The site on the Tox-PL-2 domain-containing protein from Pseudomonas posed a problem of mixed chemistry. Built largely from loops, it placed hydrophobic side chains among charged groups and exposed backbone, so a binder had to cover nonpolar surface without stranding polar atoms away from water.

Target sequence: MENICNEYGQFKCVECADAVWQECEALGLAAEYLKIDTPGERGNEKPLKLNWGLYGTLTDVTLASWMKTDRIDRSVSEATLHYGVDVNGVVYDNVFPCGIARSAWENIFCSLLELNVGVVKSTGR

Starting minibinder, 92 residues: MMTLELFIWRGDDDLDAWKVLDVDLEDAYDAVLEVLEEIEEEYAEDEGFEVLVAVRVIRPGEPRRRQVTITLRGDNAEEAADEIIEKLEALQ

All structures and changes in binding reported here were predicted, and none was measured. A script chose the edits, each made on the binder and judged against the current lead, which was initially the starting design.

In trial 1, p.Phe7Tyr with p.Arg66Phe sharply decreased predicted affinity. Binder Phe7, on strand 1, had rested against target Cys110, and binder Arg66, in a loop, had formed a salt bridge with target Glu114. The variant could not be placed reliably on the target, and the effects of the added hydroxyl and the lost charge could not be separated.

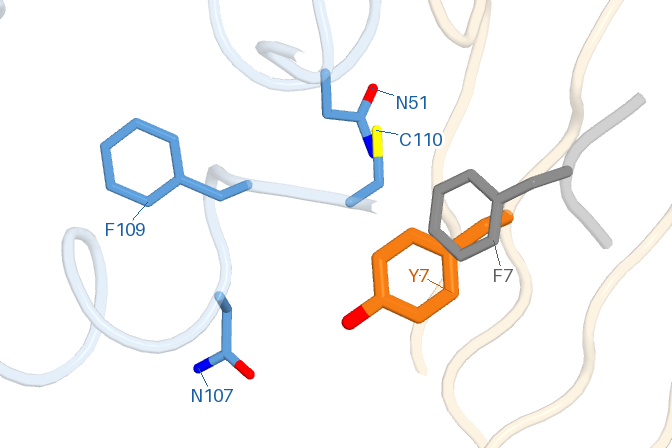
The p.Phe7Tyr edit is shown with the old side chain gray, the new one orange, and target Asn51, Asn107, Phe109 and Cys110 blue. Here and below, any dashes link polar atoms that lie close in one sampled model; the text follows the consensus of the predictions, so the two can differ.

Trial 2 combined p.Glu5Tyr and p.Asp14Leu, and the computed verdict was stabilizing for binding. On strand 1, Glu5 had only grazed target Asn51, whereas tyrosine lay against target Asn51 and Leu54. On strand 2, Asp14 had lacked a steady partner, whereas leucine met target Lys49 and Cys110. Nearby, binder Asp13 lost a backbone hydrogen bond to target Lys49 and approached the like charge of target Asp73. Added nonpolar burial plausibly outweighed these costs, though neither edit could be credited alone. The variant became the current lead.

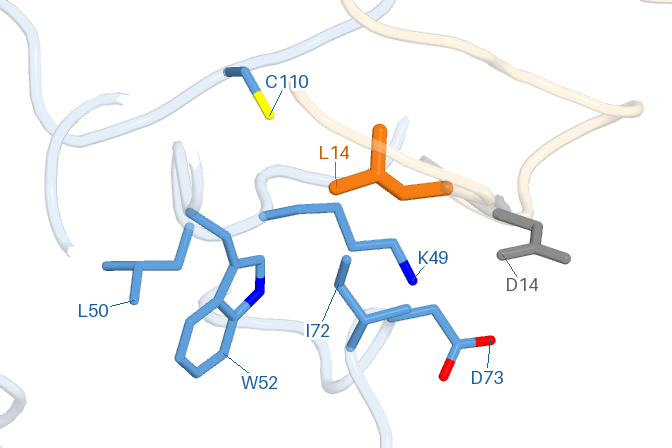
The p.Asp14Leu edit is shown with target Lys49, Asp73 and Cys110.

In trial 3, p.Arg56Lys seemed to hurt predicted binding severely. On strand 3, both arginine and lysine hydrogen-bonded to the backbone of target Asn107 and Phe109. Elsewhere, binder Leu14 lost target Cys110 and binder Ile58 gained target Asn107. These shifts hardly explained so large a drop, although arginine's broad, planar guanidinium may have suited the backbone carbonyls better.

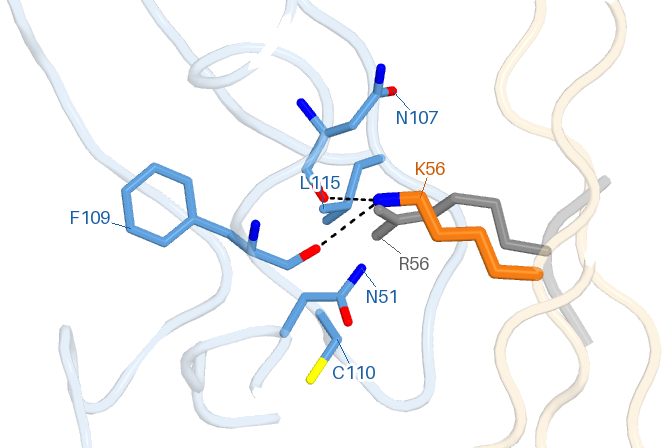
The p.Arg56Lys edit is shown with target Asn107 and Phe109.

With p.Gln67Asn in place in trial 4, modelled binding was far weaker than for the current lead. Gln67, on strand 4, had hydrogen-bonded to the backbone of target Ser111 and Leu112, and engaged target Glu114 through packing and a main-chain hydrogen bond. No dependable complex emerged with asparagine, whose amide, one methylene shorter in reach, may have missed those partners.

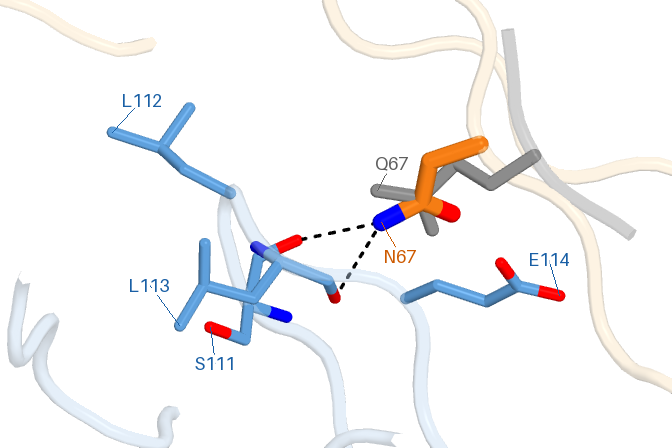
The p.Gln67Asn edit is shown with target Ser111, Leu112 and Glu114.

In trial 5, p.Gln67His was predicted to make a far looser binder, with no trustworthy bound arrangement. Histidine can also donate hydrogen bonds, but its rigid ring presumably could not reproduce the fit of glutamine against the target backbone.

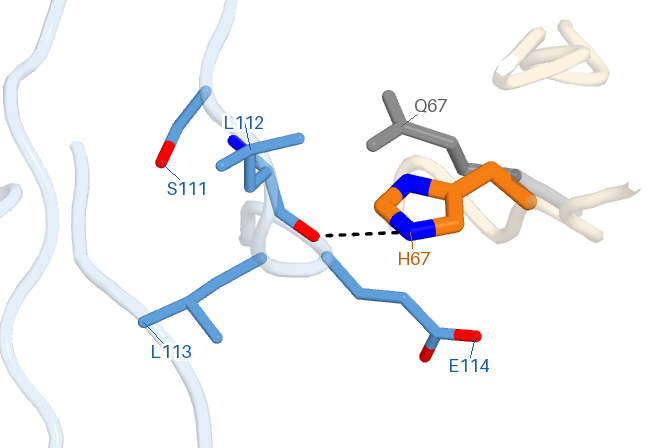
The p.Gln67His edit is shown with target Ser111 through Glu114.

The trial 6 variant, p.Lys19Ser, had increased predicted affinity. Both residues, on strand 2, sat against target Gly53, and binder Arg65 gained contact with target Val117. A short polar side chain may have fitted better beside the backbone that glycine leaves exposed. The edit was carried forward into the current lead.

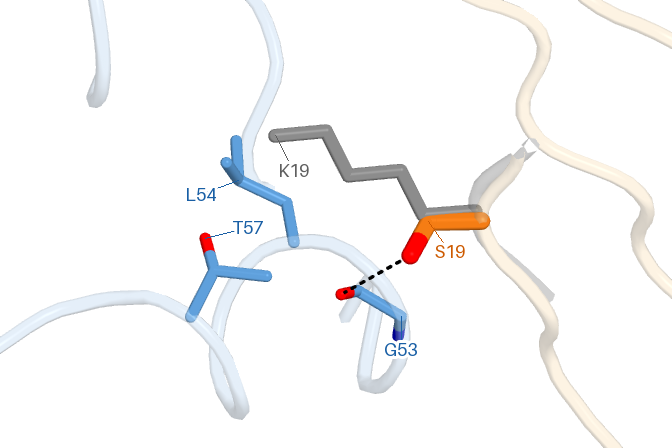
The p.Lys19Ser edit is shown with target Gly53, Leu54 and Thr57.

Trial 7 introduced p.Gly48Asp, which was computed to be neutral for binding. Neither residue at this loop position made lasting contact with the target, so the new charge probably faced solvent. The edit was not retained.

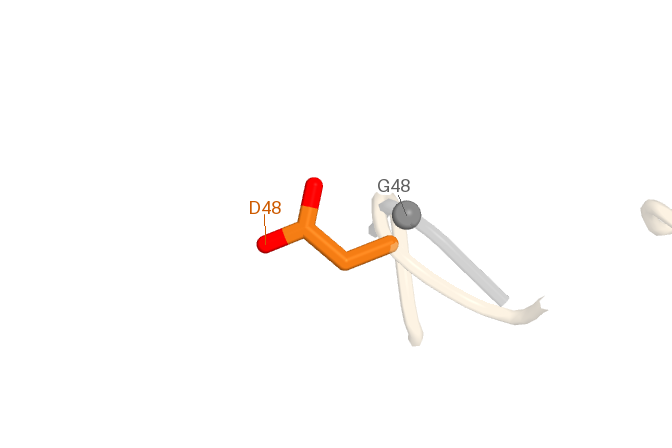
The p.Gly48Asp edit is shown, with no target residue near enough to draw.

In trial 8, p.Leu14Met appeared to hurt modelled binding. Methionine preserved the packing against target Lys49 and Cys110 but lacked the main-chain hydrogen bond to target Asp73 that Leu14 made in the current lead. Branched leucine may have seated the strand more precisely than flexible methionine.

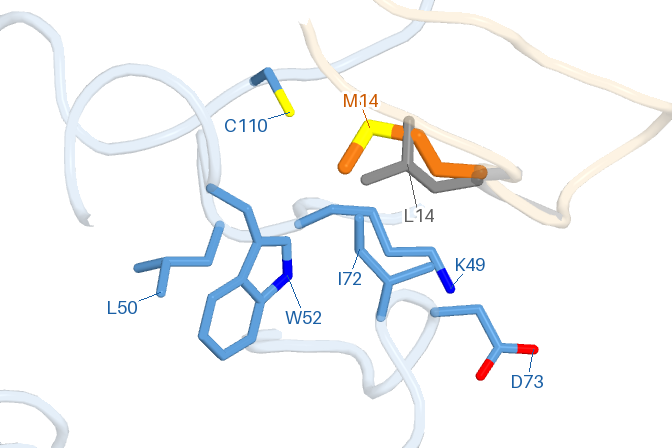
The p.Leu14Met edit is shown with target Lys49, Asp73 and Cys110.

With p.Asp13Glu in trial 9, predicted binding was about the same as for the current lead, which was kept. The longer side chain on strand 2 added packing against target Asp73 but still held one negative charge close to another.

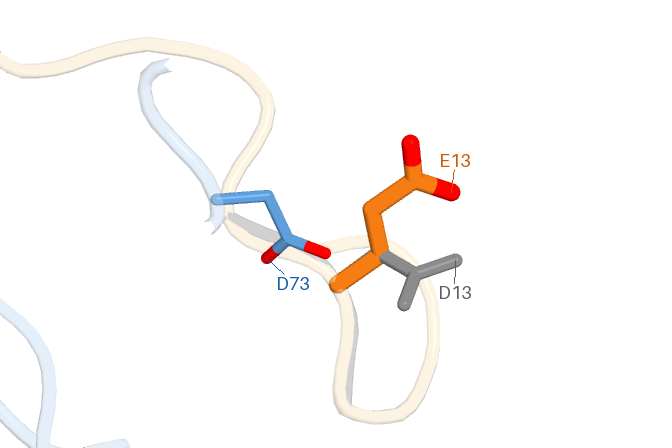
The p.Asp13Glu edit is shown with target Asp73.

In trial 10, p.Leu14Gly made a much looser binder in the prediction, and its position on the target was uncertain. Glycine removed the side chain that had covered target Lys49 and Cys110, and its flexibility may also have unsettled strand 2.

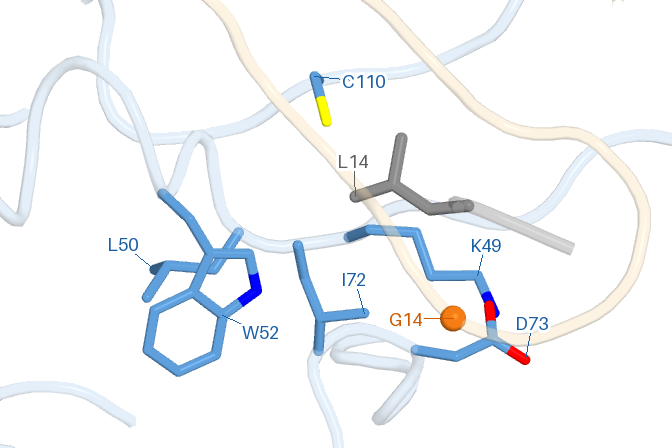
The p.Leu14Gly edit is shown with target Lys49, Asp73 and Cys110.

The trial 11 variant, p.Trp9Val with p.Arg56Phe, had greatly decreased predicted affinity and no reliable docking. Trp9, on strand 1, had spanned target Lys49, Cys110, Ser111 and Leu112, a surface probably too wide for valine. Phenylalanine could not supply arginine's hydrogen bonds to the target backbone. Either loss might have dominated.

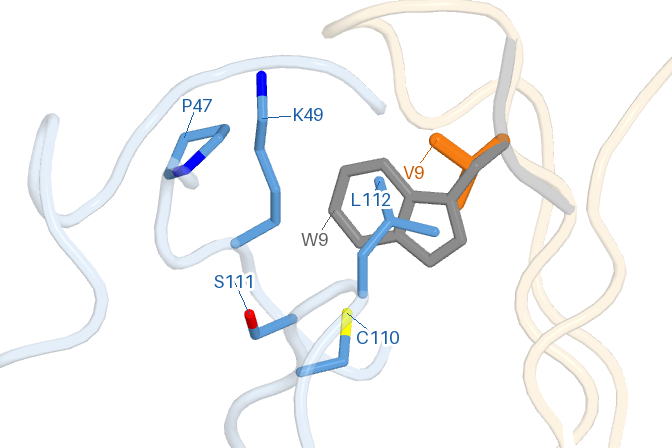
The p.Trp9Val edit is shown with target Lys49, Cys110, Ser111 and Leu112.

Trial 12 paired p.Leu15Gly with p.Ile58Ala, and the computed verdict was strongly destabilizing for binding. Position 15, on strand 2, lost a marginal contact with target Ile72, while position 58, on strand 3, still brushed target Asn107. Among wider rearrangements, binder Tyr5 and Phe7 left target Asn51, and binder Trp18 replaced Ser19 against target Gly53. The trimmed side chains may have supported the binder's own fold and thereby positioned other residues.

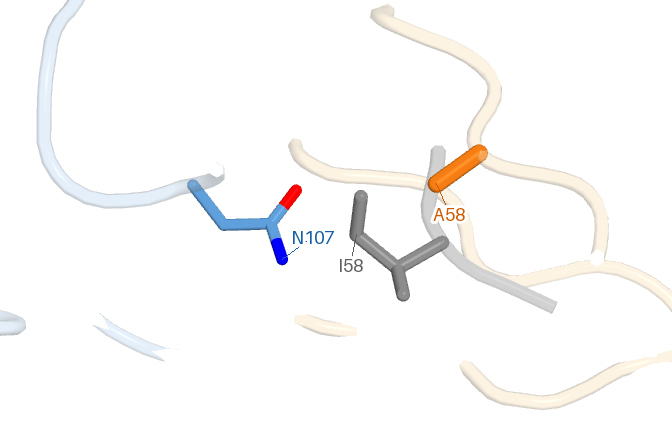
The p.Ile58Ala edit is shown with target Asn107.

In trial 13, p.Asp13Asn with p.Arg56Asn seemed to hurt predicted binding. Binder Asn13 met target Asp73 without charge repulsion, but binder Asn56 no longer reached the backbone of target Asn107 and Phe109. Binder Leu52 and Arg65 also lost target Leu112 and Val117, respectively. These losses probably outweighed any electrostatic relief.

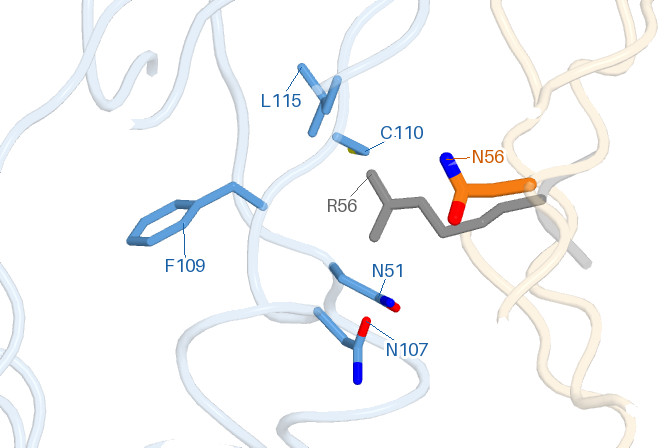
The p.Arg56Asn edit is shown with target Asn107 and Phe109.

With p.Asp16Glu in place in trial 14, modelled binding roughly matched that of the current lead. Both acids on strand 2 merely skimmed target Ile72, so the extra methylene apparently offered little, and it was not kept.

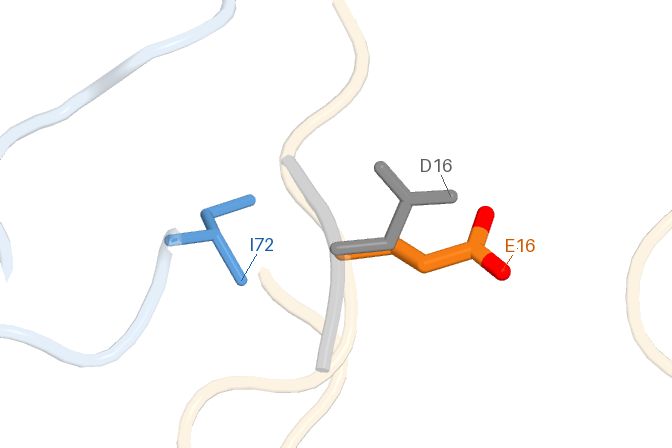
The p.Asp16Glu edit is shown with target Ile72.

In trial 15, p.Ser19Ala with p.Ile58Met was predicted to give a looser binder. Alanine stayed against target Gly53 and methionine made fuller contact with target Asn107, but binder Leu52 parted from target Leu112. That loss or the missing serine hydroxyl could have contributed, but the paired edits left the cause open.

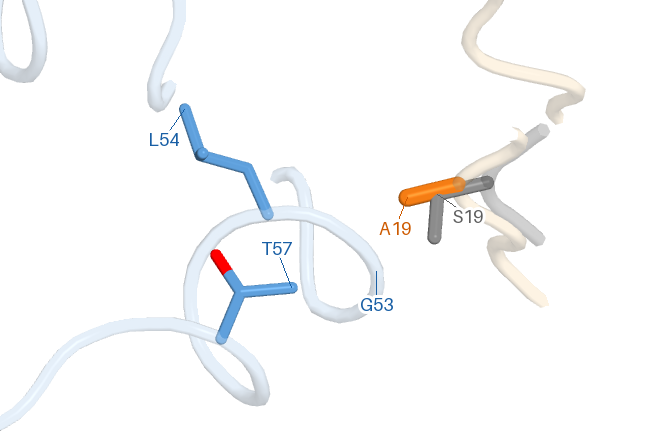
The p.Ser19Ala edit is shown with target Gly53, Leu54 and Thr57.

The trial 16 variant, p.Leu14Lys, had much lower predicted affinity. Lysine formed a salt bridge with target Asp73 but gave up leucine's contacts with target Lys49 and Cys110. Binder Tyr5 and Ser19 also lost target Asn51 and Gly53, respectively. The ion pair, which would carry a desolvation cost, apparently could not replace nonpolar packing.

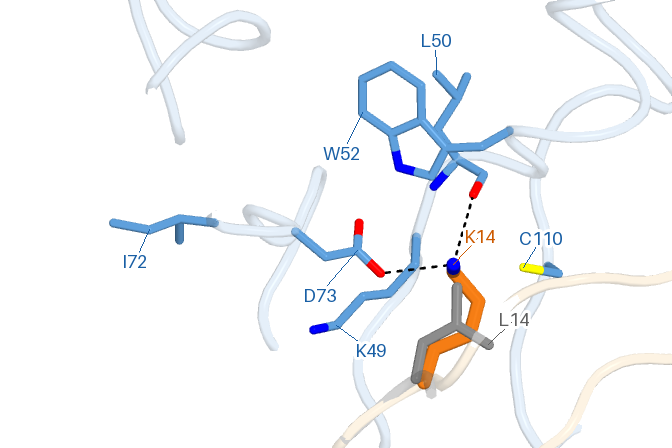
The p.Leu14Lys edit is shown with target Lys49, Asp73 and Cys110.

Trial 17 introduced p.Arg66Gln, which was computed to stabilize binding. In the current lead, this loop arginine only grazed target Glu114, as did the glutamine. Neighbouring binder Arg65 exchanged its hydrogen bond to target Asn107 for packing against that residue. The contacts did not clearly explain the gain, and the variant became the current lead.

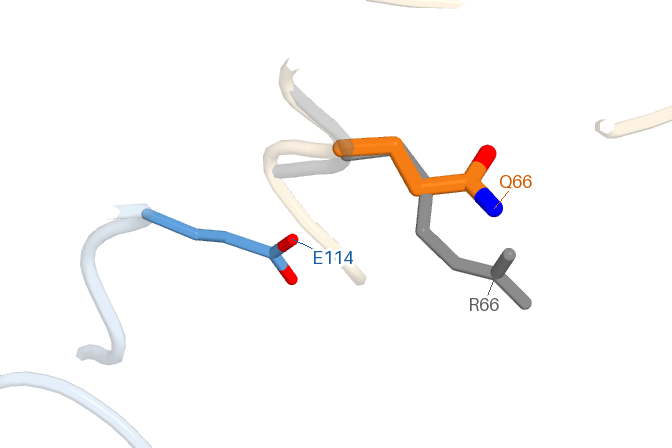
The p.Arg66Gln edit is shown with target Glu114.

In trial 18, p.Tyr5Asp with p.Phe7Met appeared very damaging to predicted binding. Binder Tyr5 had covered target Asn51, Gly53 and Leu54, whereas aspartate offered only a hydrogen bond to Asn51. Methionine kept target Cys110 but lost Asn51, and binder Ala17 and Ser19 left target Trp52 and Gly53, respectively. A salt bridge gained between binder Arg64 and target Glu114 did not compensate, suggesting that the aromatic face of strand 1 mattered more.

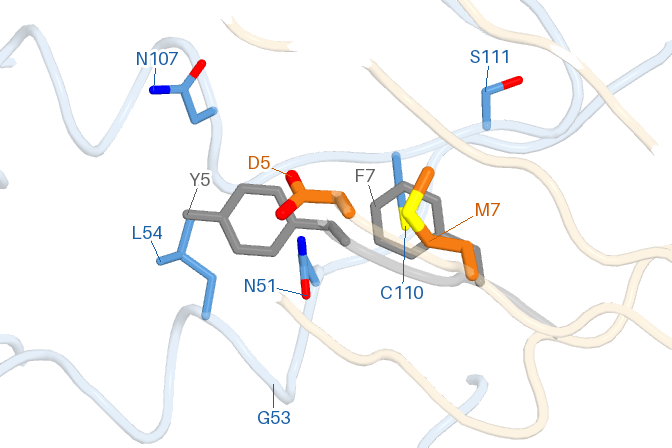
The p.Tyr5Asp and p.Phe7Met edits are shown with target Asn51, Gly53, Leu54 and Cys110.

With p.Leu14Phe and p.Ile58Met in trial 19, modelled binding was far weaker than for the current lead. Phenylalanine retained target Lys49 and Cys110 but lost the main-chain hydrogen bond to target Asp73, while methionine, like isoleucine, scarcely reached target Asn107. Binder Tyr5 lost target Asn51 and Leu54, and binder Phe7 also lost Asn51. The bulkier ring may have displaced the sheet, although its effect was not isolated.

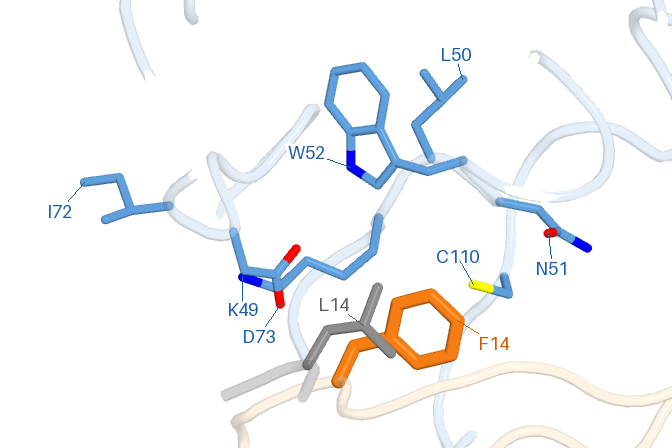
The p.Leu14Phe edit is shown with target Lys49, Asn51, Asp73 and Cys110.

The best design overall came from trial 17 and carried p.Glu5Tyr, p.Asp14Leu, p.Lys19Ser and p.Arg66Gln. It was predicted to bind far better than the starting design, with a confidently modelled interface.

Final sequence: MMTLYLFIWRGDDLLDAWSVLDVDLEDAYDAVLEVLEEIEEEYAEDEGFEVLVAVRVIRPGEPRRQQVTITLRGDNAEEAADEIIEKLEALQ

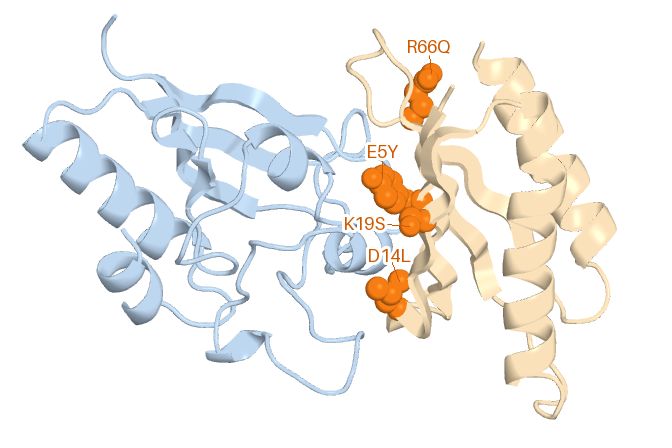
The final complex is shown with the target pale blue, the binder pale orange, and side chains that differ from the start as orange spheres.

The predictions favored a binder with a nonpolar face on strands 1 and 2: aromatic Tyr5 and Phe7 over target Asn51, Leu54 and Cys110, and broad Trp9 across target Lys49 and Cys110 through Leu112, although these positions were edited only in combinations. Binder position 14 did best with leucine against target Lys49 and Cys110, outperforming methionine, glycine and lysine in single edits. Exposed target backbone was best met by hydrogen-bond donors of particular length and shape, namely binder Arg56 for target Asn107 and Phe109, binder Gln67 for target Ser111 and Leu112, and small binder Ser19 for target Gly53. At the binder's periphery, glutamine was preferred to arginine at position 66, and the acidic replacements at 13, 16 and 48 made little difference. The predictions argued against even conservative changes at binder positions 56 and 67, against trading nonpolar packing for charge, and against trimming binder Leu15 and Ile58 together, however little they touched the target.